# Mutating a minibinder against a YbhB/YbcL family protein

The target was a YbhB/YbcL family protein from *Oleidesulfovibrio*.

Target sequence: MKLKSPIFEQGELLPAANPQHGGESPPLAWEDVPEGTASFVLLCDDPDADGGTATLWMLYNLPADLRSLEAGIADDFAPLKGAAHGINTRGNCRYDAPQPSCHPRRVYYRLYALDSRLSLKAGIARGQLVRAMEGHIISEASLTTVVGSAHTA

Starting minibinder sequence: SKEKIKKGIKNILAVIENYEDYIEKEPEPLEEDIQEFLDLFGNALKTAKEAGVNLKMSNEEIDALIKFLKEHPEYISAYFKAEKKFLEELLKQQ

Predicted complex (target, then binder):
Amino acid sequence: MKLKSPIFEQGELLPAANPQHGGESPPLAWEDVPEGTASFVLLCDDPDADGGTATLWMLYNLPADLRSLEAGIADDFAPLKGAAHGINTRGNCRYDAPQPSCHPRRVYYRLYALDSRLSLKAGIARGQLVRAMEGHIISEASLTTVVGSAHTA
Amino acid sequence: SKEKIKKGIKNILAVIENYEDYIEKEPEPLEEDIQEFLDLFGNALKTAKEAGVNLKMSNEEIDALIKFLKEHPEYISAYFKAEKKFLEELLKQQ
């Protein structure tokens, strides 16, 4: 399985500023989905956050026929048919962009293909999601970007 | 906006309800799981305040509450039951 974005390459350094709304999720696309996929889970992490690794985004029960996400996924508990947002480190059920910082931030997107749908309501914590996924993961893909704080000084 | 306020309240309620489900189903709750729920609760309170929810609590009072509940986990369920009732009433007023 392979995960990509139409707006950045694997490992690309992106400017810190999305002009006025740097809080929107990026568009994503994936391919080479294994046979027997019943759902996907998407996780987005910032391991360089102040205070340790922050979970920025959790989407689970993404439909098995889905191959892309548009930019700016809605701030809803159920942003897509059948899918749900988990609660992120900031206490939101949505994508939250990395908090502004004086140093570059690595942002890790991980997509998991699962052999079942998860019997979970919206708003699940990361630990609950990870435990529910155990034994169901049939493929994994990752996409990493660096959100730069390329300052003039 | 009223939509951001409602969502902030609902996010806090989601943390409380997930904790209640966890405690109901888990005969021996892990200390680290309880700490995760409490950290998420504190962060959801602060984020809801930023969205305009009037919780009548400072960030320092939220931090003190989270510290107290971590030190006295026997009070979490009673506190969450009362907080849930308050938040459900606040949501109706929006």
């Amino acid at each position: 399985m392979k995960l990509k974005s139409p707006i950045f390459e694997q490992g690309e350094l992106l400017p810190a500023a999305n002009p006025q709304h740097g809080g929107e999720s990026p568009p994503l696309a994936w391919e080479d989905v294994p046979e027997g996929t019943a759902s996907f889970v998407l996780l987005c992490d910032d391991p360089d956050a102040d205070g340790g690794t922050a979970t920025l985004w959790m989407l689970y029960n993404l439909p098995a026929d889905l191959r892309s996400l548009e930019a700016g996924i809605a701030d809803d508990f159920a942003p897509l048919k059948g899918a749900a947002h988990g609660i992120n480190t900031r206490g939101n059920c949505r994508y939250d962009a990395p908090q502004p910082s004086c140093h570059p931030r690595r942002v890790y997107y991980r997509l998991y293909a699962l052999d079942s749908r998860l019997s979970l309501k919206a708003g699940i914590a990361r630990g609950q999601l990870v435990r529910a996924m155990e034994g169901h993961i049939i493929s994994e893909a990752s996409l990493t970007t660096v959100v730069g704080s390329a300052h003039t000084a | 906006s009223k939509e951001k306020i409602k969502k902030g309240i609902k996010n806090i309620l989601a943390v409380i309800e997930n904790y209640e489900d966890y405690i109901e189903k888990e005969p021996e709750p892990l200390e680290e799981d309880i700490q995760e729920f409490l950290d998420l609760f504190g962060n959801a309170l602060k984020t809801a305040k930023e969205a305009g929810v009037n919780l009548k609590m400072s960030n320092e009072e939220i931090d003190a509450l989270i510290k107290f509940l971590k030190e006295h986990p026997e009070y979490i369920s009673a506190y969450f039951k009362a907080e849930k009732k308050f938040l459900e009433e606040l949501l109706k007023q929006q």

All structures and binding outcomes here were predicted from modeled interfaces, not measured.

## The contacts around target A125

The first design carried L40F on binder helix 2, where leucine had rested against target T89 and A125. It ranked far worse than the starting sequence, which remained the working design. No reliable binding pose emerged, suggesting that a rigid aromatic ring did not fit the space that held the smaller leucine.

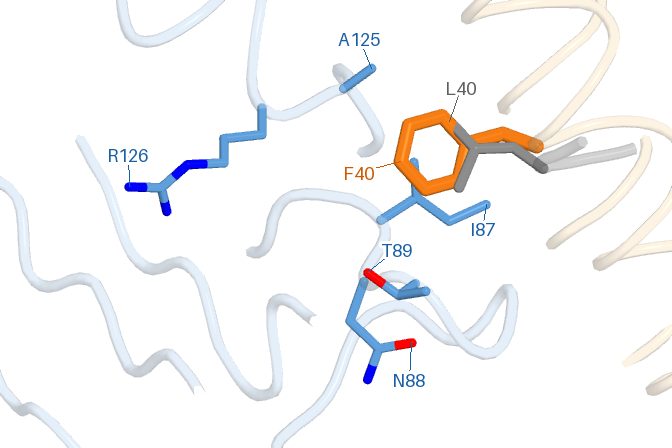
Binder L40F, with the old side chain in gray, the new one in orange, and target residues including I87, T89 and A125 in blue. In every panel, a dashed line is a polar contact in that particular model; a bond that most other predictions lack is treated as absent in the text.

The next design was D21L+E36D. On helix 1, D21 had formed a salt bridge with target K121, while E36 on helix 2 had packed against target A125. The calculation disfavored the pair, and it was dropped. Neither new residue held a stable contact, although binder Y22 now lay against target Q128. Removing a charge and shortening a side chain could each have contributed.

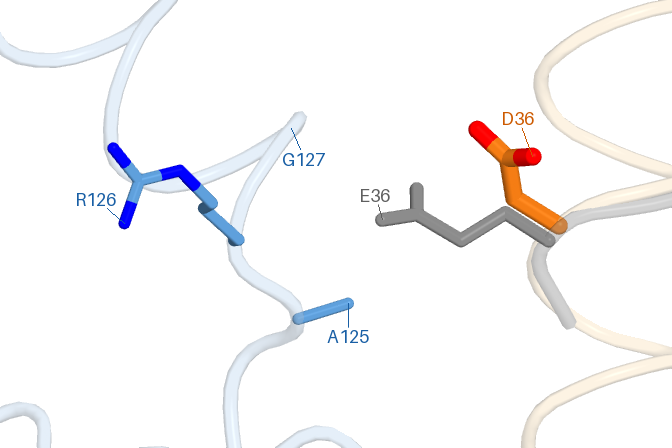
Binder E36D beside target A125, R126 and G127.

E17Q+L40Y altered E17 on helix 1, which had only grazed target K121, and the leucine beside target T89 and A125. This design was predicted to bind far more weakly and was set aside. It could not be placed on the target with confidence. The resemblance to L40F suggested aromatic bulk at position 40 as the cause, though E17Q was never tested alone.

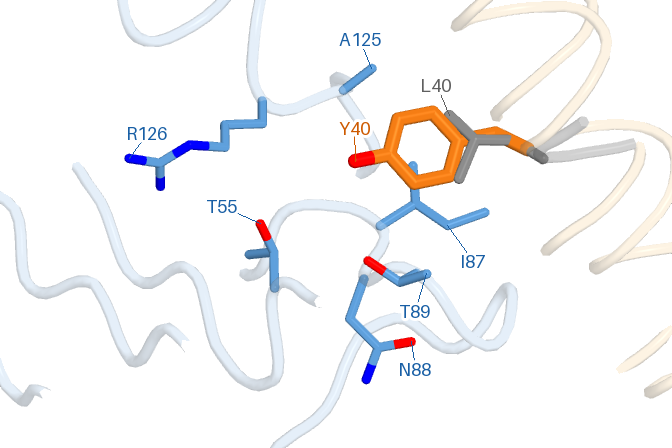
Binder L40Y among target residues including T55, I87, T89 and A125.

E36D was then made alone, shortening the side chain that had touched target A125. It ranked worse, leaving the working design unchanged. Aspartate kept the negative charge but lost the contact, so the extra methylene of glutamate probably supplied the necessary reach. This mutation could also account for at least part of the D21L+E36D result.

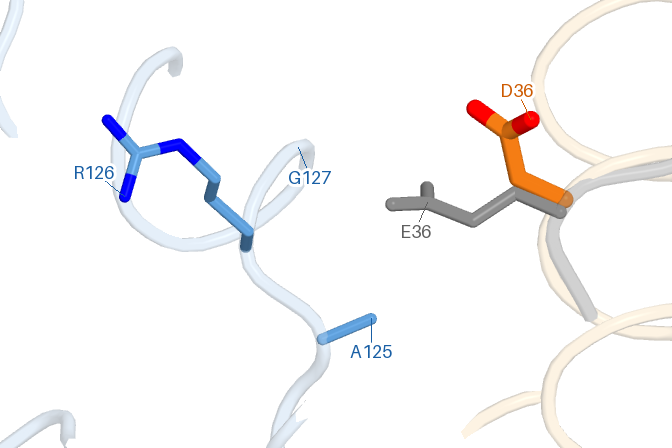
The single binder mutation E36D near target A125, R126 and G127.

## The face toward target F77 and its surroundings

K7R+A14V+E36V+E50L changed both contacting helices. On helix 1, K7 had formed a salt bridge with target D75 and hydrogen bonds to the target backbone at D75 and C93, and both K7 and A14 had touched target F77. On helix 2, E36 had met target A125, and E50 had paired with target R90.

The combination was expected to reduce affinity and was not kept. R7 packed against target D76 and F77 and shifted its salt bridge to D76, while V14 touched target F77 and G123. V36 and L50 made no lasting contacts, and binder N18 and F37 lost their packing against target I124 and Q128, respectively. These losses plausibly outweighed the gains, but no single mutation could be blamed.

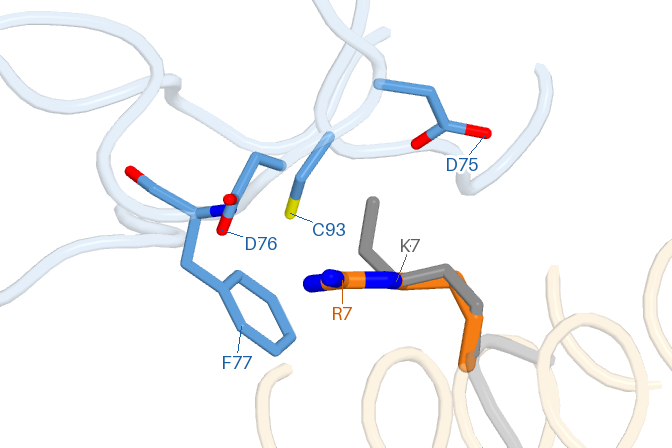
Binder K7R with target D75, D76, F77 and C93.

K2R+E26N changed a helix 1 residue and a loop residue, neither in regular contact with the target. The calculation favored this variant, and it became the working design. R2 and N26 did not engage the target either, so the contacts did not explain the gain.

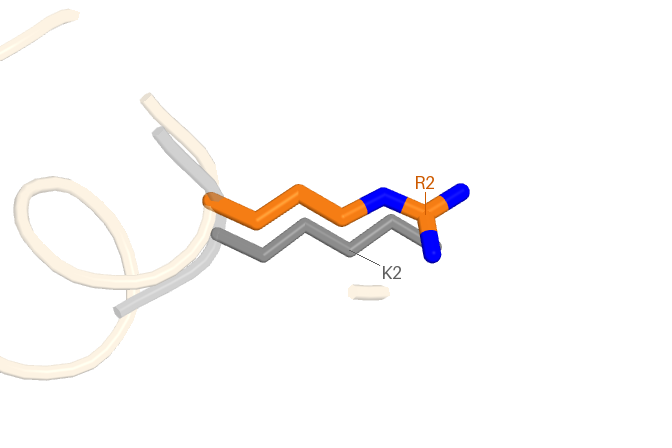
Binder K2R, with no target residue near enough to be shown.

In A14E+V15W, the residues replaced were helix 1 neighbors that had packed against target F77 and I87, respectively. The pair was predicted to be very harmful and was discarded. The model gave no dependable pose. A carboxylate beside the phenylalanine ring, a large indole in the space of a valine, or both may have disrupted this nonpolar patch.

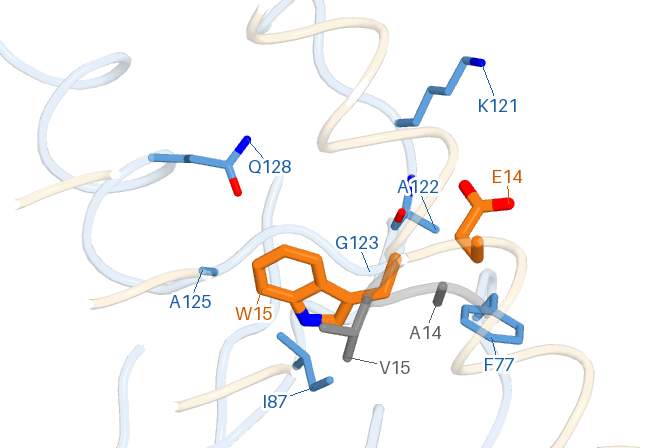
Binder A14E+V15W with target residues including F77, I87 and G123.

E36K+A44K placed two lysines on helix 2. In the working design, E36 had touched target A125 and hydrogen-bonded to the backbone of target G127, while A44 had sat against target G91. This design ranked far worse and was not retained. No convincing complex formed. Lysine cannot accept a hydrogen bond as glutamate does, and it may have been too large for position 44, but the two effects were not separated.

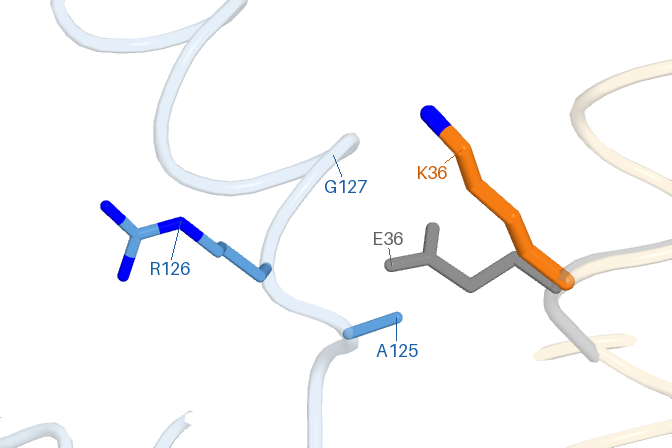
Binder E36K, overlaid on the earlier design's pose, near target A125, R126 and G127.

K7M+I12V+A14V+E24K lay entirely within helix 1. K7 still had its polar links to target D75 and C93, and both K7 and A14 had packed against target F77. I12 and E24 had no persistent target partners. The result was predicted to bind more tightly, and all four mutations entered the working design.

M7 only brushed target D75 and F77, V14 reached target G123 as well as F77, and binder N18 lost its packing against target I124. Valine may have filled its site better than alanine, but A14V had also appeared in a disfavored combination and could not be given the credit alone. The polar contacts of K7 were evidently dispensable in this setting.

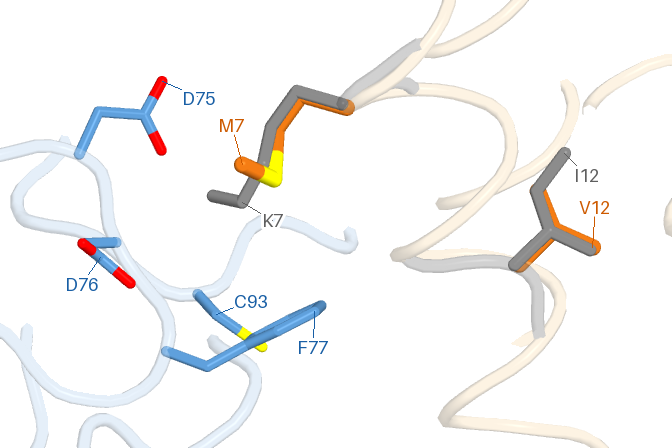
Binder K7M+I12V, shown with target D75, D76, F77 and C93.

## The region around target G123 and Q128

F37L replaced a helix 2 phenylalanine that had made only glancing contact with target Q128. It was expected to enhance affinity and was carried forward. L37 itself touched target A125 and Q128 only lightly, but binder N18 gained a hydrogen bond to target Q128, and binder E32 gained a salt bridge with target R131. The smaller side chain may have helped indirectly, by letting nearby polar groups settle together.

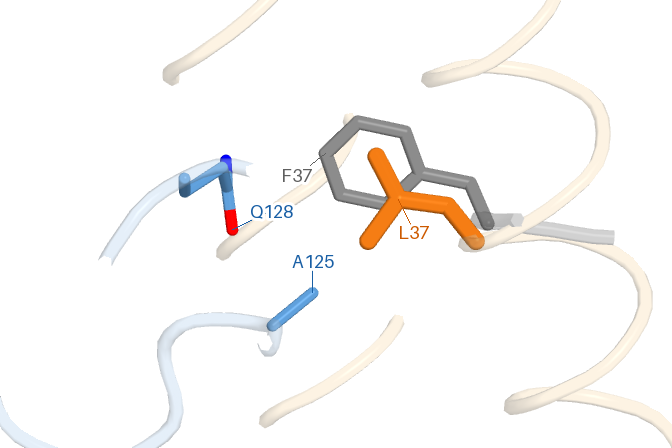
Binder F37L next to target A125 and Q128.

The following design was M7E+V14R+Y22P+Y75F. On helix 1, M7 had skimmed target D75 and F77, V14 had packed against target F77 and G123, and Y22 had grazed target Q128. Binder Y75, on helix 4, had no stable target contact. The calculation strongly disfavored this set, so the working design stood. The binding pose was uncertain. New charges beside target F77 were one plausible cause, and proline, which interrupts helical hydrogen bonding, was another.

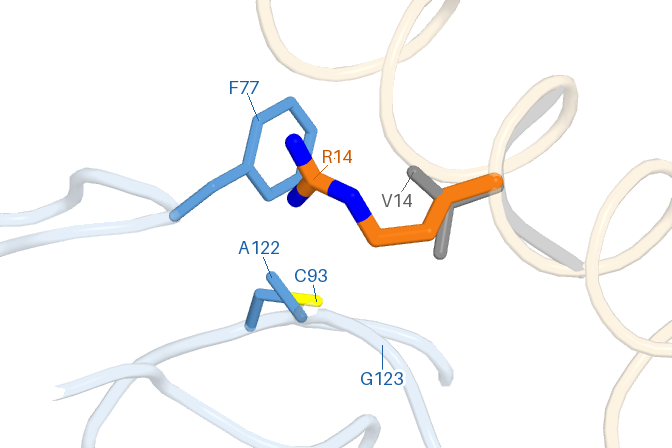
Binder V14R, overlaid on the earlier design's pose, with target F77, C93, A122 and G123.

## The target loop from R90 to C93

T47S removed a methyl group from a helix 2 residue that had hydrogen-bonded to the backbone of target R90. It was predicted to be harmless, ranking about level with the working design, and was not adopted. Serine preserved the bond, suggesting that the hydroxyl mattered more than the methyl.

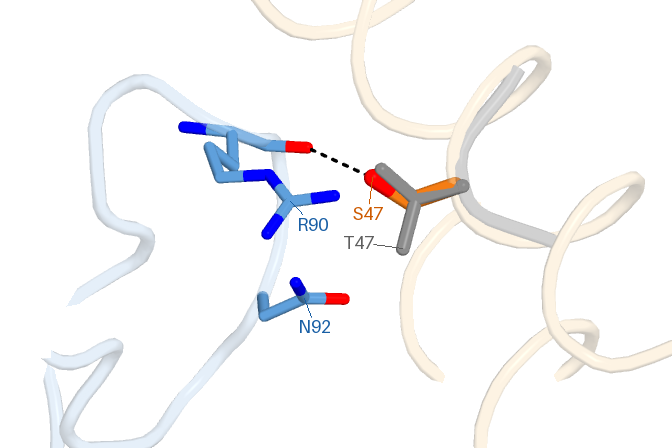
Binder T47S beside target R90 and N92.

N11Y+E50Y replaced two polar contacts with this loop. On helix 1, N11 had packed against target N92 and hydrogen-bonded both to it and to the backbone of target C93. On helix 2, E50 had formed a salt bridge with target R90. The design was predicted to bind much more weakly and was dropped. Y11 lay against target F77, N92 and C93 without those hydrogen bonds, and Y50 found no stable partner. Aromatic packing apparently could not replace the lost polar interactions, though each position's share was unknown.

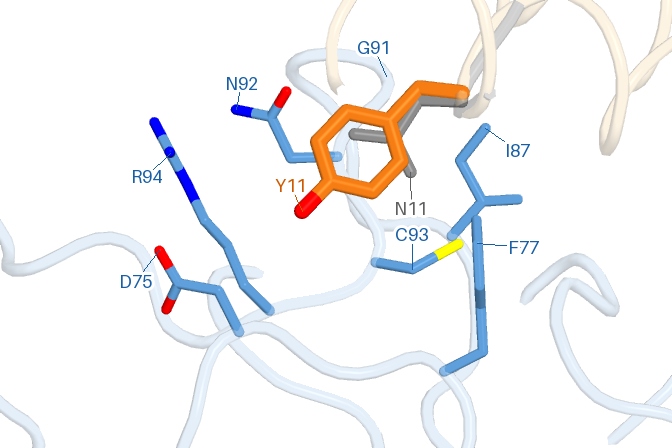
Binder N11Y among target residues including F77, N92 and C93.

T47S+Y75E again changed the threonine bonded to the backbone of target R90, along with the helix 4 tyrosine that lacked a target partner. It ranked better and became the working design. S47 kept the hydrogen bond, E75 made no consistent contact, and binder E32 lost its salt bridge with target R131. Since T47S alone had been neutral, the gain pointed to Y75E, by itself or together with the serine, but the contacts offered no explanation.

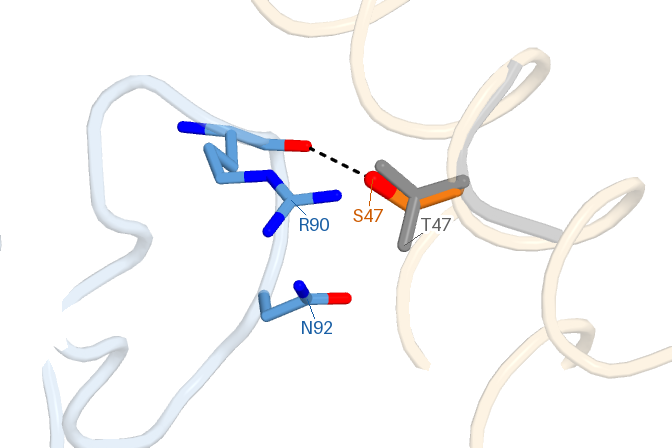
Binder T47S, from the T47S+Y75E design, with target R90 and N92.

M7Y+N11Y+D33Y+E50W introduced aromatic residues on helices 1 and 2. M7 had by now packed against target F77, N11 had bonded to target N92 and C93, and D33 and E50 had formed salt bridges with target R131 and R90, respectively. The set was expected to reduce affinity sharply and was rejected. No trustworthy pose was found. As with N11Y+E50Y, exchanging matched polar groups for bulky rings was a likely cause.

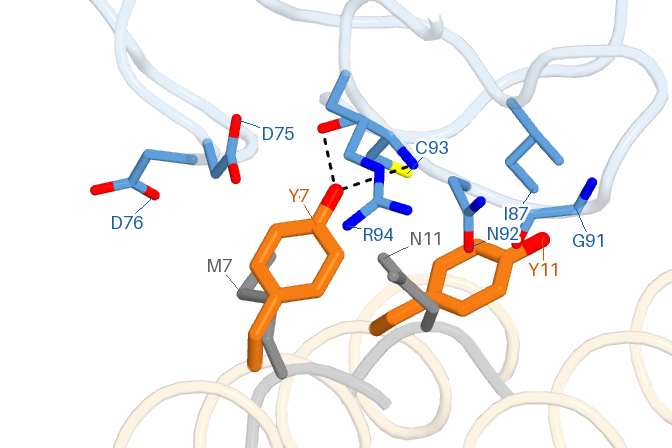
Binder M7Y+N11Y with target residues including D75, D76, N92 and C93.

## The interface as a whole

The best design was K2R+K7M+I12V+A14V+E24K+E26N+F37L+T47S+Y75E. It ranked far better than the starting minibinder, and its interface was predicted with confidence.

Final sequence: SREKIKMGIKNVLVVIENYEDYIKKNPEPLEEDIQELLDLFGNALKSAKEAGVNLKMSNEEIDALIKFLKEHPEEISAYFKAEKKFLEELLKQQ

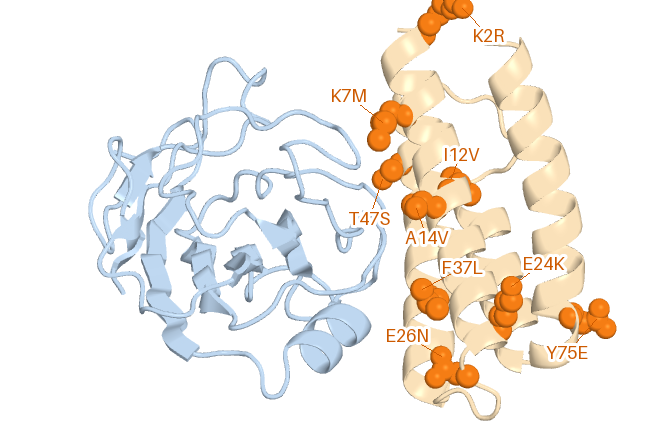
The final complex, with the target in pale blue, the binder in pale orange, and side chains that differ from the start as orange spheres.

The predictions favored a binder with compact nonpolar side chains flanked by well-matched polar groups. On helix 1, M7, K10 and V14 packed against target F77, and V15 met target I87. On helix 2, L40 fitted against target I87, T89 and A125, and the small A44 lay against target G91. Leucine was preferred to phenylalanine at both positions 37 and 40.

The favored polar pattern used binder amides at N11 for target N92 and C93, at N18 for target G123 and Q128, and at N43 for target T89. Either serine or threonine at position 47 supplied a hydroxyl for the backbone of target R90. Binder D33 and E50 provided negative charges for target R131 and R90, and position 36 appeared to need the full length of glutamate.

The clearest changes to avoid, according to the predictions, were an aromatic ring at binder position 40 and a shorter acid at 36. Combined mutations also argued, less directly, against charge at 14, large side chains at 15 or 44, and aromatic replacements for the polar residues at 11, 33 and 50.